The target is a bacterial acylphosphatase.

Target sequence: MVRFYFRFTGRVQGVGFRFFVAMNAERCHLTGWVKNMSDGSVTAEVQGTRVEIEKFLNLIQTGNRFVRVDEIEKEERPYEENEKRFHVRY

Starting nanobody (VHH), numbered sequentially along the chain: QLQLVESGGGLVQAGGSMRLSCAASGTITGYAVGWHRQAPGKQRELVARIYGGVVEWDDSVKGRFTISRDNTKNTVYLQMNSLKVEDTAVYYCAADSDLEDAAGSIDYQYWGQGTQVTVSS

In silico complex, binder last:
Amino acid sequence: MVRFYFRFTGRVQGVGFRFFVAMNAERCHLTGWVKNMSDGSVTAEVQGTRVEIEKFLNLIQTGNRFVRVDEIEKEERPYEENEKRFHVRY
Amino acid sequence: QLQLVESGGGLVQAGGSMRLSCAASGTITGYAVGWHRQAPGKQRELVARIYGGVVEWDDSVKGRFTISRDNTKNTVYLQMNSLKVEDTAVYYCAADSDLEDAAGSIDYQYWGQGTQVTVSS
């Protein structure tokens, strides 16, 4: 079980990316959060197995017709034992 | 073919509360379901949406509106509290099982006919 912080840049706000991230995290059985940032980026923390997180990232990097992800910053974070869901932060 | 029928709209004083219902003709499991609104002379905008246990609100309604669903009744609810005159609009329920489309825009596969919400000062 691992946890990562991500910062996504590109055409990622105003195009449904936050909800796209949240739906794919739910489908991959990940917990954490996703948030729009004032600088136009989207940040997230996700935790689960390495296999599930890699699947999640592949889905996010493939994108969809509305979203263009140009760069992904990634940092490992401490695992949080009591986190039970994924949610959108404001 | 999924049919959506909104109900619960009407006239309410500012500061009041109202609950909208969106009844689906079949199972909504596997669908993203959203409430959208369109004020006179404005573009239709997303208000809130739900998929599984995940919800998203537009920033303008955060803390005031709650979206929920009852899969056994195939119904999605929008609880609207602390209503403002600016919330006056036709409210539409929409659903899509293609999650890339559901995430991206207001271009959902299925739409209801709408229910009017009017907030008076």
């Amino acid at each position: 079980m691992v946890r990562f912080y991500f910062r996504f840049t590109g055409r990622v706000q105003g195009v449904g990316f936050r909800f796209f991230v949240a739906m794919n995290a739910e489908r991959c059985h990940l917990t954490g959060w996703v948030k729009n940032m004032s600088d136009g980026s989207v940040t997230a923390e996700v935790q689960g197995t390495r296999v599930e997180i890699e699947k999640f990232l592949n889905l996010i990097q493939t994108g969809n017709r509305f979203v263009r992800v140009d760069e992904i910053e990634k940092e490992e974070r401490p695992y949080e034992e009591n986190e039970k869901r994924f949610h959108v932060r404001y | 073919q999924l049919q959506l029928v909104e109900s619960g709209g009407g006239l309410v004083q500012a500061g009041g509360s109202m609950r909208l219902s969106c009844a689906a003709s079949g199972t909504i499991t596997g669908y993203a379901v959203g409430w959208h609104r369109q004020a006179p002379g404005k573009q239709r905008e997303l208000v809130a949406r739900i998929y599984g246990g995940v919800v998203e609100w537009d920033d303008s309604v955060k803390g005031r509106f709650t979206i929920s669903r009852d899969n056994t009744k195939n119904t999605v609810y929008l609880q609207m509290n602390s209503l403002k005159v600016e919330d006056t609009a036709v409210y539409y329920c929409a659903a899509d099982s293609d999650l890339e489309d559901a995430a991206g825009s207001i271009d959902y596969q299925y739409w209801g006919q709408g229910t009017q919400v009017t907030v008076s000062s």

All structures and binding changes described here are computed predictions, and none has been measured.

## Design 1: G104F

G104, in the binder's CDR3, only grazes target V15, G16 and F66. On the matter of G104F, predicted binding suffers, so the starting design is kept. The new ring lies against target V15, G16, F20, N64, F66 and V67, and this broader contact does not explain the loss.

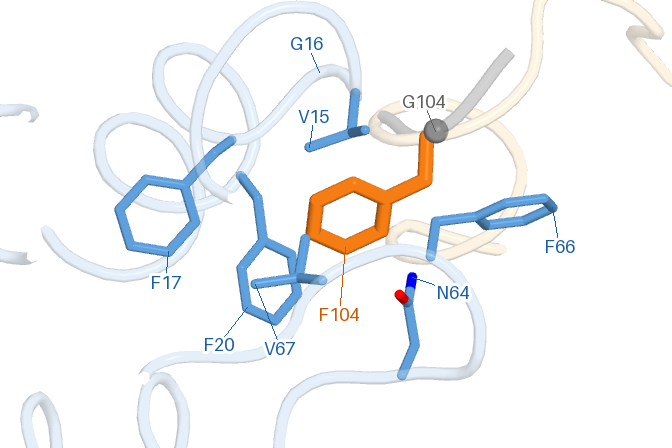
G104F, with the old residue in gray, the new side chain in orange and target V15, G16, F17, F20, N64, F66 and V67 in blue. Only one of the repeated predictions is pictured each time, with dashes for its possible hydrogen bonds; a bond that most other predictions lack is treated as absent in the text.

## Design 2: I50L

Binder I50, in CDR2, makes only glancing contact with target F19. The expected effect of I50L on affinity is strongly detrimental, and isoleucine stays. The variant cannot be placed on the target with confidence. Since I50 has so little direct contact, its β-branched shape may matter for supporting the neighboring binder residues R49 and Y51.

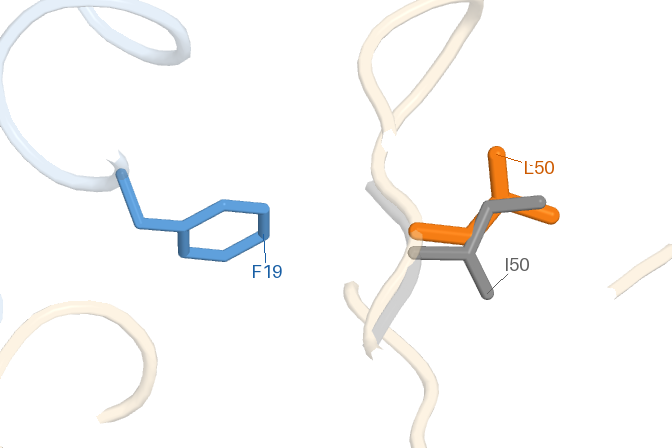
I50L beside target F19.

## Design 3: R49K

R49, in the binder's CDR2, rests against target F19. After R49K, the modelled affinity for the target is much lower, and the replacement is dropped. No reliable bound arrangement emerges. Lysine preserves the positive charge, which suggests that the position depends on something more, perhaps arginine's flat guanidinium group, a good partner for an aromatic ring.

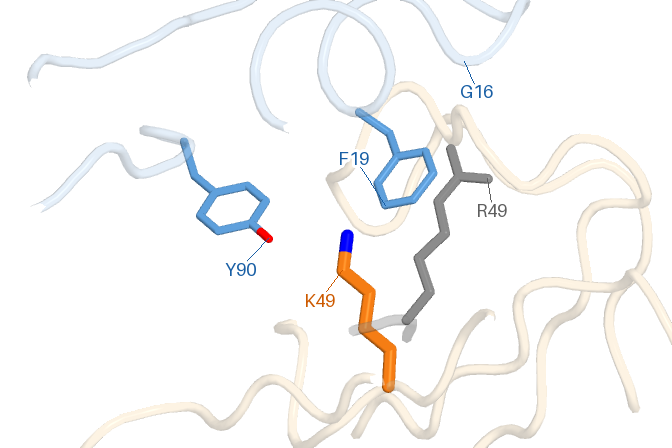
R49K with target G16, F19 and Y90.

## Design 4: V54R

Binder V54, in CDR2, sits against A22 and E26 on a target helix. The V54R variant is predicted to show far weaker binding than the best design so far, so valine is retained. The variant's position on the target is uncertain. Arginine could in principle pair with target E26, but it is probably too long for the space that valine occupies.

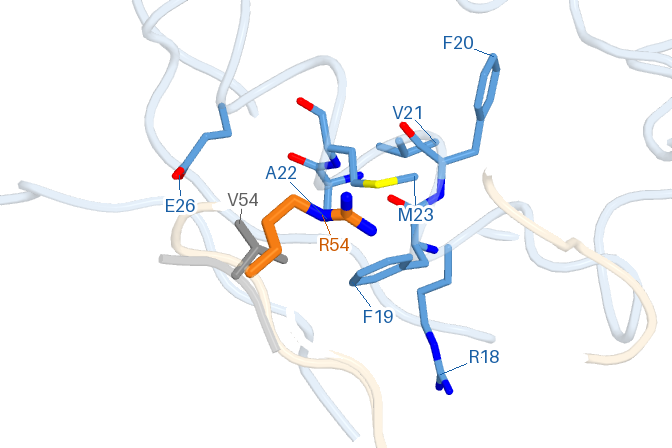
V54R laid onto the earlier design's pose, with target residues including F19, A22, M23 and E26.

## Design 5: I50N

This replacement puts a polar amide at CDR2 position 50, where the binder's isoleucine just brushes target F19. The I50N variant is predicted to lose much of its affinity and is set aside. As with leucine, there is no dependable model of the complex. That both a hydrophobic and a polar replacement fare badly suggests that isoleucine's particular shape helps organize CDR2.

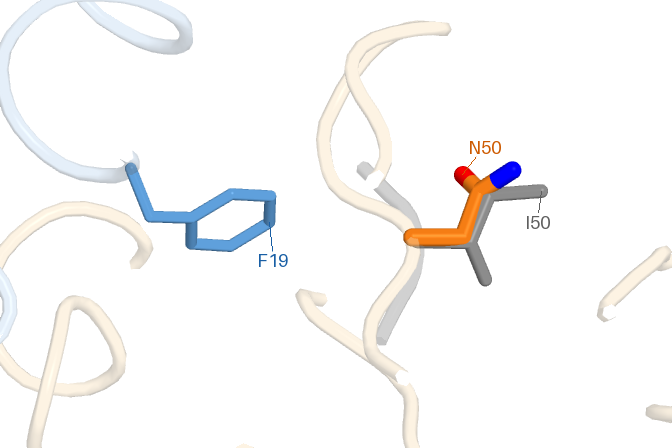
I50N superimposed on the earlier design's pose, next to target F19.

## Design 6: A103L

The methyl group of A103, in the binder's CDR3, meets target F20. Under A103L, the computed affinity of this binder moves downward, and alanine stays. The prediction does not settle on a binding mode. One plausible reading is that the loop passes too close to the target here to accommodate leucine.

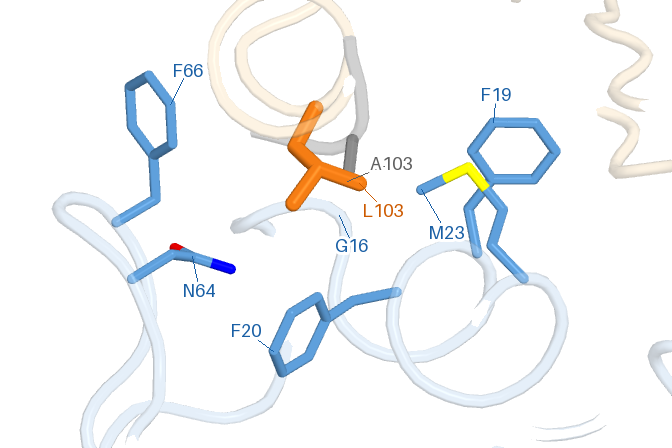
A103L among target G16, F19, F20, M23, N64 and F66.

## Design 7: Y51L

Binder Y51, in CDR2, lies across F19, M23 and R27 on one face of the target helix. With Y51L, predicted binding suffers badly, so tyrosine is kept. The variant has no trustworthy docked structure. Leucine is shorter and lacks both the ring and the hydroxyl, so it likely cannot span the same helical turns.

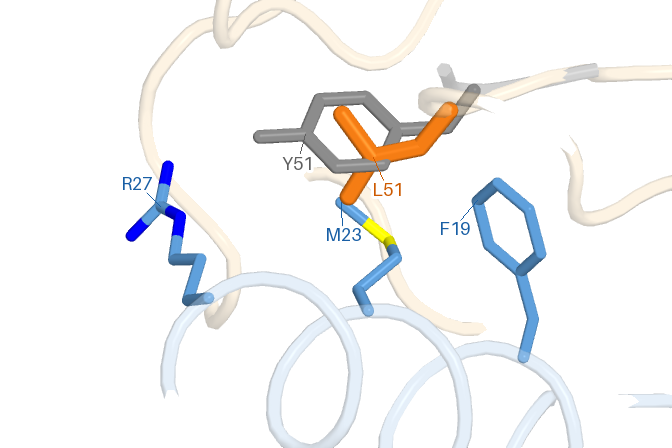
Y51L facing target F19, M23 and R27.

## Design 8: A32V

A32, in the binder's CDR1, scarcely reaches target F19 and M23. The expected effect of A32V on affinity is beneficial, and this becomes the best design so far. V32 now packs against target F19, while binder E100 stops packing against target N64. The added methyl groups probably fill a small hydrophobic gap beside the ring that binder R49 and Y51 already touch.

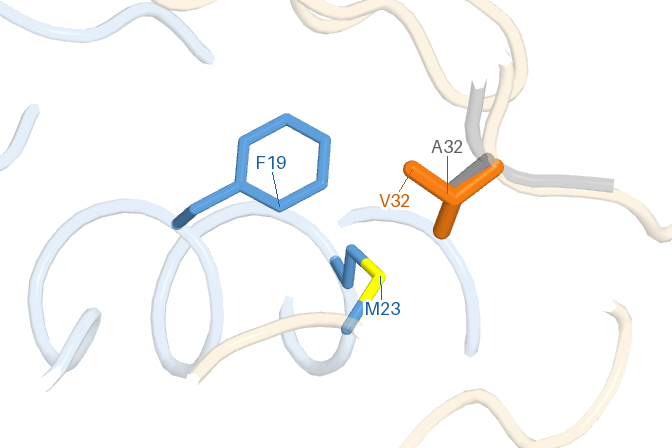
A32V next to target F19 and M23.

## Design 9: R49G

With A32V carried forward, this replacement removes the CDR2 side chain of binder R49, which leans on target F19. After R49G, the computed affinity is far lower, and arginine remains. The complex can no longer be modelled with confidence. Together with the lysine result, this points to a need for arginine's own shape and chemistry.

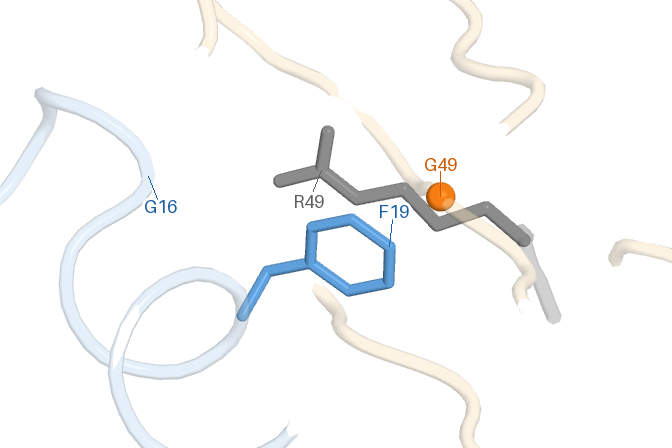
R49G near target G16 and F19.

## Design 10: L99W

Binder L99, in CDR3, nestles against target M23 and R27. The L99W variant is expected to bind much more weakly than the best design so far and is not kept. Tryptophan retains those partners and also reaches target N24, while binder D59 gains a salt bridge to target R18. The contacts do not account for the drop, although the bulky indole may strain the loop.

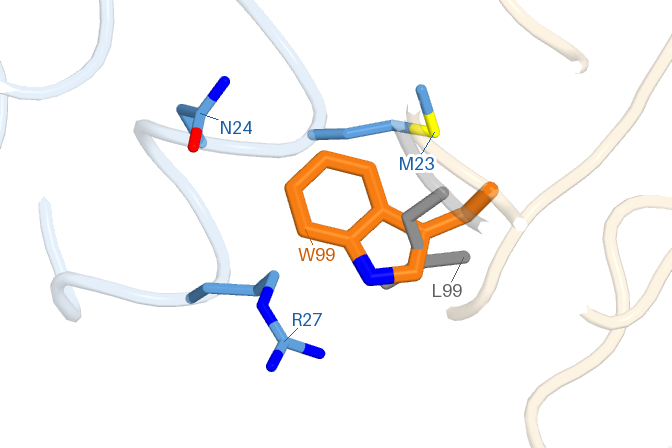
L99W against target M23, N24 and R27.

## Design 11: E56D

E56, in the binder's CDR2, forms a salt bridge with target R18 and touches target F19. The E56D variant is predicted to lose affinity, so glutamate stays. Aspartate keeps both interactions and adds a hydrogen bond to target Y90, so no missing contact explains the result. The shorter side chain may simply reach its partners with poorer geometry.

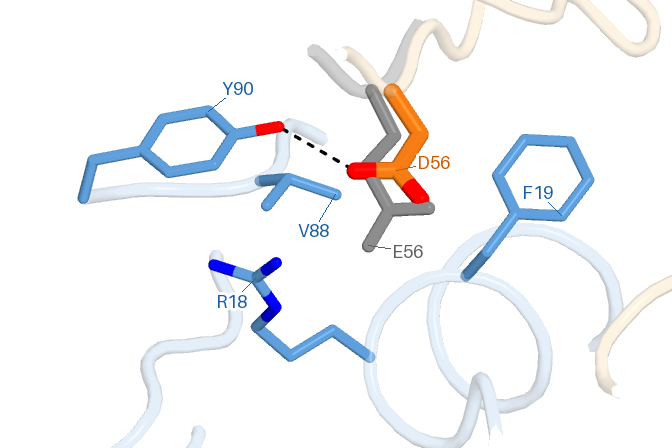
E56D with target R18, F19, V88 and Y90.

## Design 12: A103F

Here an aromatic ring replaces the methyl group of binder A103, which abuts target F20 from CDR3. Under A103F, the modelled affinity moves sharply downward, and alanine is retained. No convincing placement on the target is found. Phenylalanine is larger than leucine and costs more, which fits the idea of a tight space, though the two are tested on slightly different backgrounds.

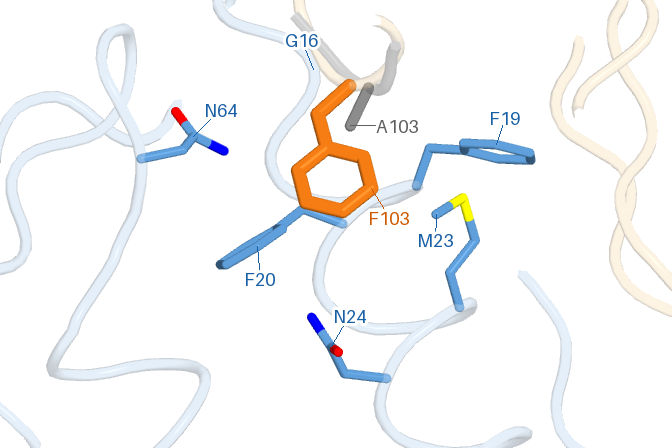
A103F among target G16, F19, F20, M23, N24 and N64.

## Design 13: G104F

The replacement from the first design is now made in the binder carrying A32V, where G104 of CDR3 still only skims target V15, G16 and F66. On the matter of G104F in this setting, predicted binding improves, and A32V/G104F becomes the best design so far.

F104 covers target V15, G16, F17, F20, N64, F66 and V67. Binder E56 gains packing against target R18, and binder E100 against target F20. E100 also loses a backbone hydrogen bond to target N64, and binder S105 parts from target F66. Burying the ring in this largely hydrophobic patch is the likely benefit. Only A32V separates this variant from the first design, so the value of the ring appears to depend on position 32, perhaps because valine alters how the binder sits.

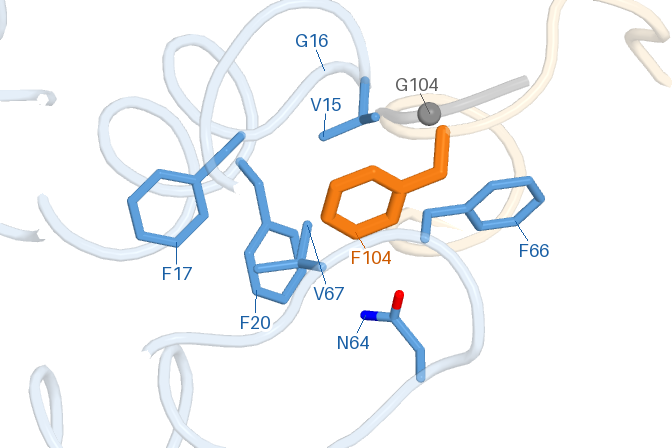
G104F with target V15, G16, F17, F20, N64, F66 and V67.

## Design 14: G30D

G30, in the binder's CDR1, has no consistent contact with the target. Little or no effect on affinity is expected from G30D, and it is not carried forward. Aspartate finds no steady partner either. The position seems to lie outside the interface, where an added charge makes little difference.

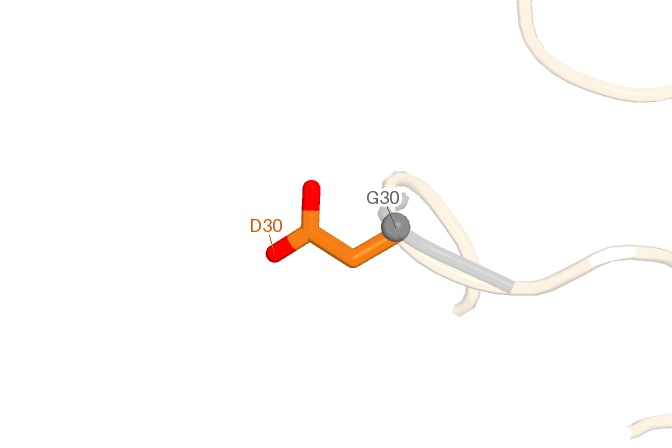
G30D, with no target residue near enough to be drawn.

## Design 15: W57Y

Binder W57, in CDR2, lies against target Y90 and makes a backbone hydrogen bond to it. After W57Y, the predicted affinity is about the same, and tryptophan stays. Tyrosine preserves both interactions. A backbone bond needs no particular side chain, which probably explains the tolerance.

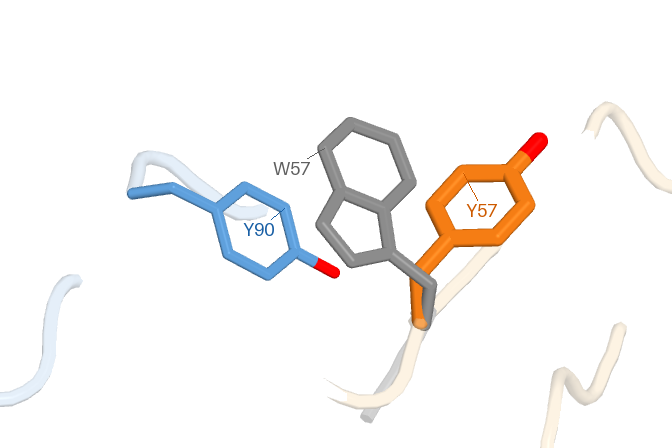
W57Y beside target Y90.

## Design 16: D101R

D101, in the binder's CDR3, forms a salt bridge with target R65 in the starting design but has no lasting target contact in the best design so far. The D101R variant is expected to show stronger binding than A32V/G104F, and the replacement is carried forward. R101 has no stable partner either, so direct contacts leave the gain unexplained. Reversing the charge might ease repulsion within the acidic CDR3 and change the conformation it prefers.

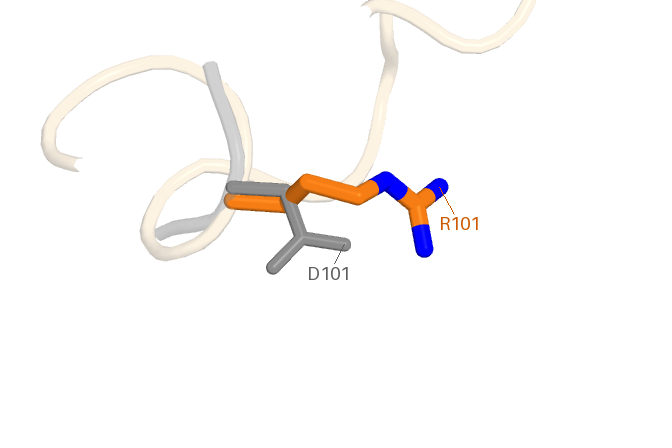
D101R, with no target residue within drawing distance.

## Design 17: W57V

In the A32V/D101R/G104F binder, W57 of CDR2 still has its packing and backbone hydrogen bond with target Y90. The W57V variant is predicted to keep roughly the affinity of the best design so far, and it is not adopted. Valine maintains both interactions. Binder framework residue K62 comes to rest on target Y90, and binder F104 loses touch with target F17. An aromatic ring therefore seems unnecessary at position 57.

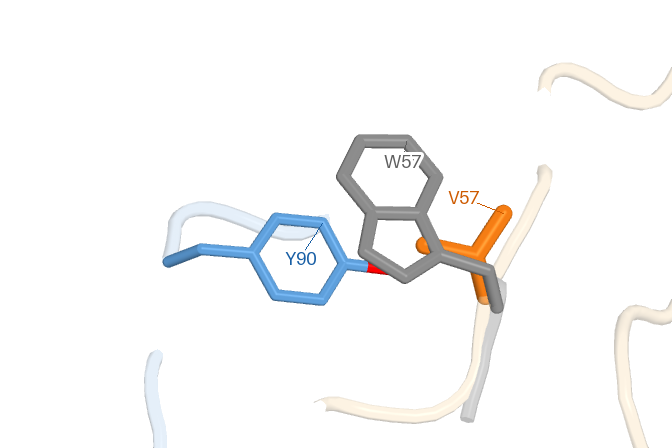
W57V next to target Y90.

## Design 18: F104T

Binder F104, in CDR3, spreads over target V15, G16, F17, F20, N64, F66 and V67. Under F104T, the computed affinity moves downward, so phenylalanine is kept. Threonine only grazes target V15, N64 and F66. Binder K62 and E100 gain packing against target Y90 and N64 respectively, but this apparently cannot make up for leaving the hydrophobic patch mostly uncovered.

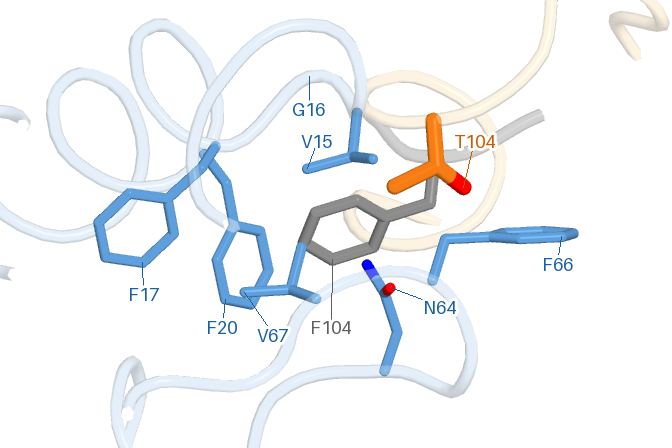
F104T with target V15, G16, F17, F20, N64, F66 and V67.

## The final design

The best design overall is A32V/D101R/G104F. It is predicted to bind far better than the starting nanobody, and its interface is modelled with confidence.

Final sequence: QLQLVESGGGLVQAGGSMRLSCAASGTITGYVVGWHRQAPGKQRELVARIYGGVVEWDDSVKGRFTISRDNTKNTVYLQMNSLKVEDTAVYYCAADSDLERAAFSIDYQYWGQGTQVTVSS

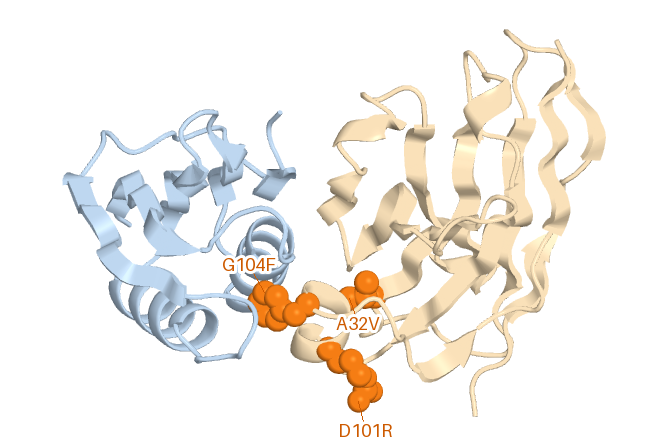
The whole final complex, with the target in pale blue, the binder in pale orange and the A32V/D101R/G104F side chains as orange spheres.

## What this target wants from a binder

The predictions favor a close fit along the target helix that runs through F19, M23 and R27. Binder V32, R49, Y51, V54 and E56 all gather around target F19. The preferred side chains are a small branched hydrophobe at 32 and 54, arginine at 49 and tyrosine at 51. Leucine at binder position 99 suits target M23 and R27, and alanine at 103 suits target F20. Isoleucine is favored at 50 despite having little direct contact.

The adjoining target patch of V15, G16, F17, F20, N64, F66 and V67 is best served by phenylalanine at binder position 104, a preference seen only with V32 present. Polar contacts complete the modelled interface: binder E56 and D59 form salt bridges with target R18, while binder G53 and W57 make backbone hydrogen bonds to target E26 and Y90 respectively. On the binder, glutamate is favored over aspartate at 56, and arginine over aspartate at 101, though the contacts explain neither preference. Position 57 accepts tryptophan, tyrosine or valine, and position 30 accepts glycine or aspartate.

The predictions argue against bulkier side chains at binder positions 54, 99 and 103, against replacing R49, I50 or Y51 even with similar residues, and against shrinking F104 once V32 is in place. They also caution against judging a replacement by added contacts alone, since L99W and E56D each gain contacts while losing predicted affinity.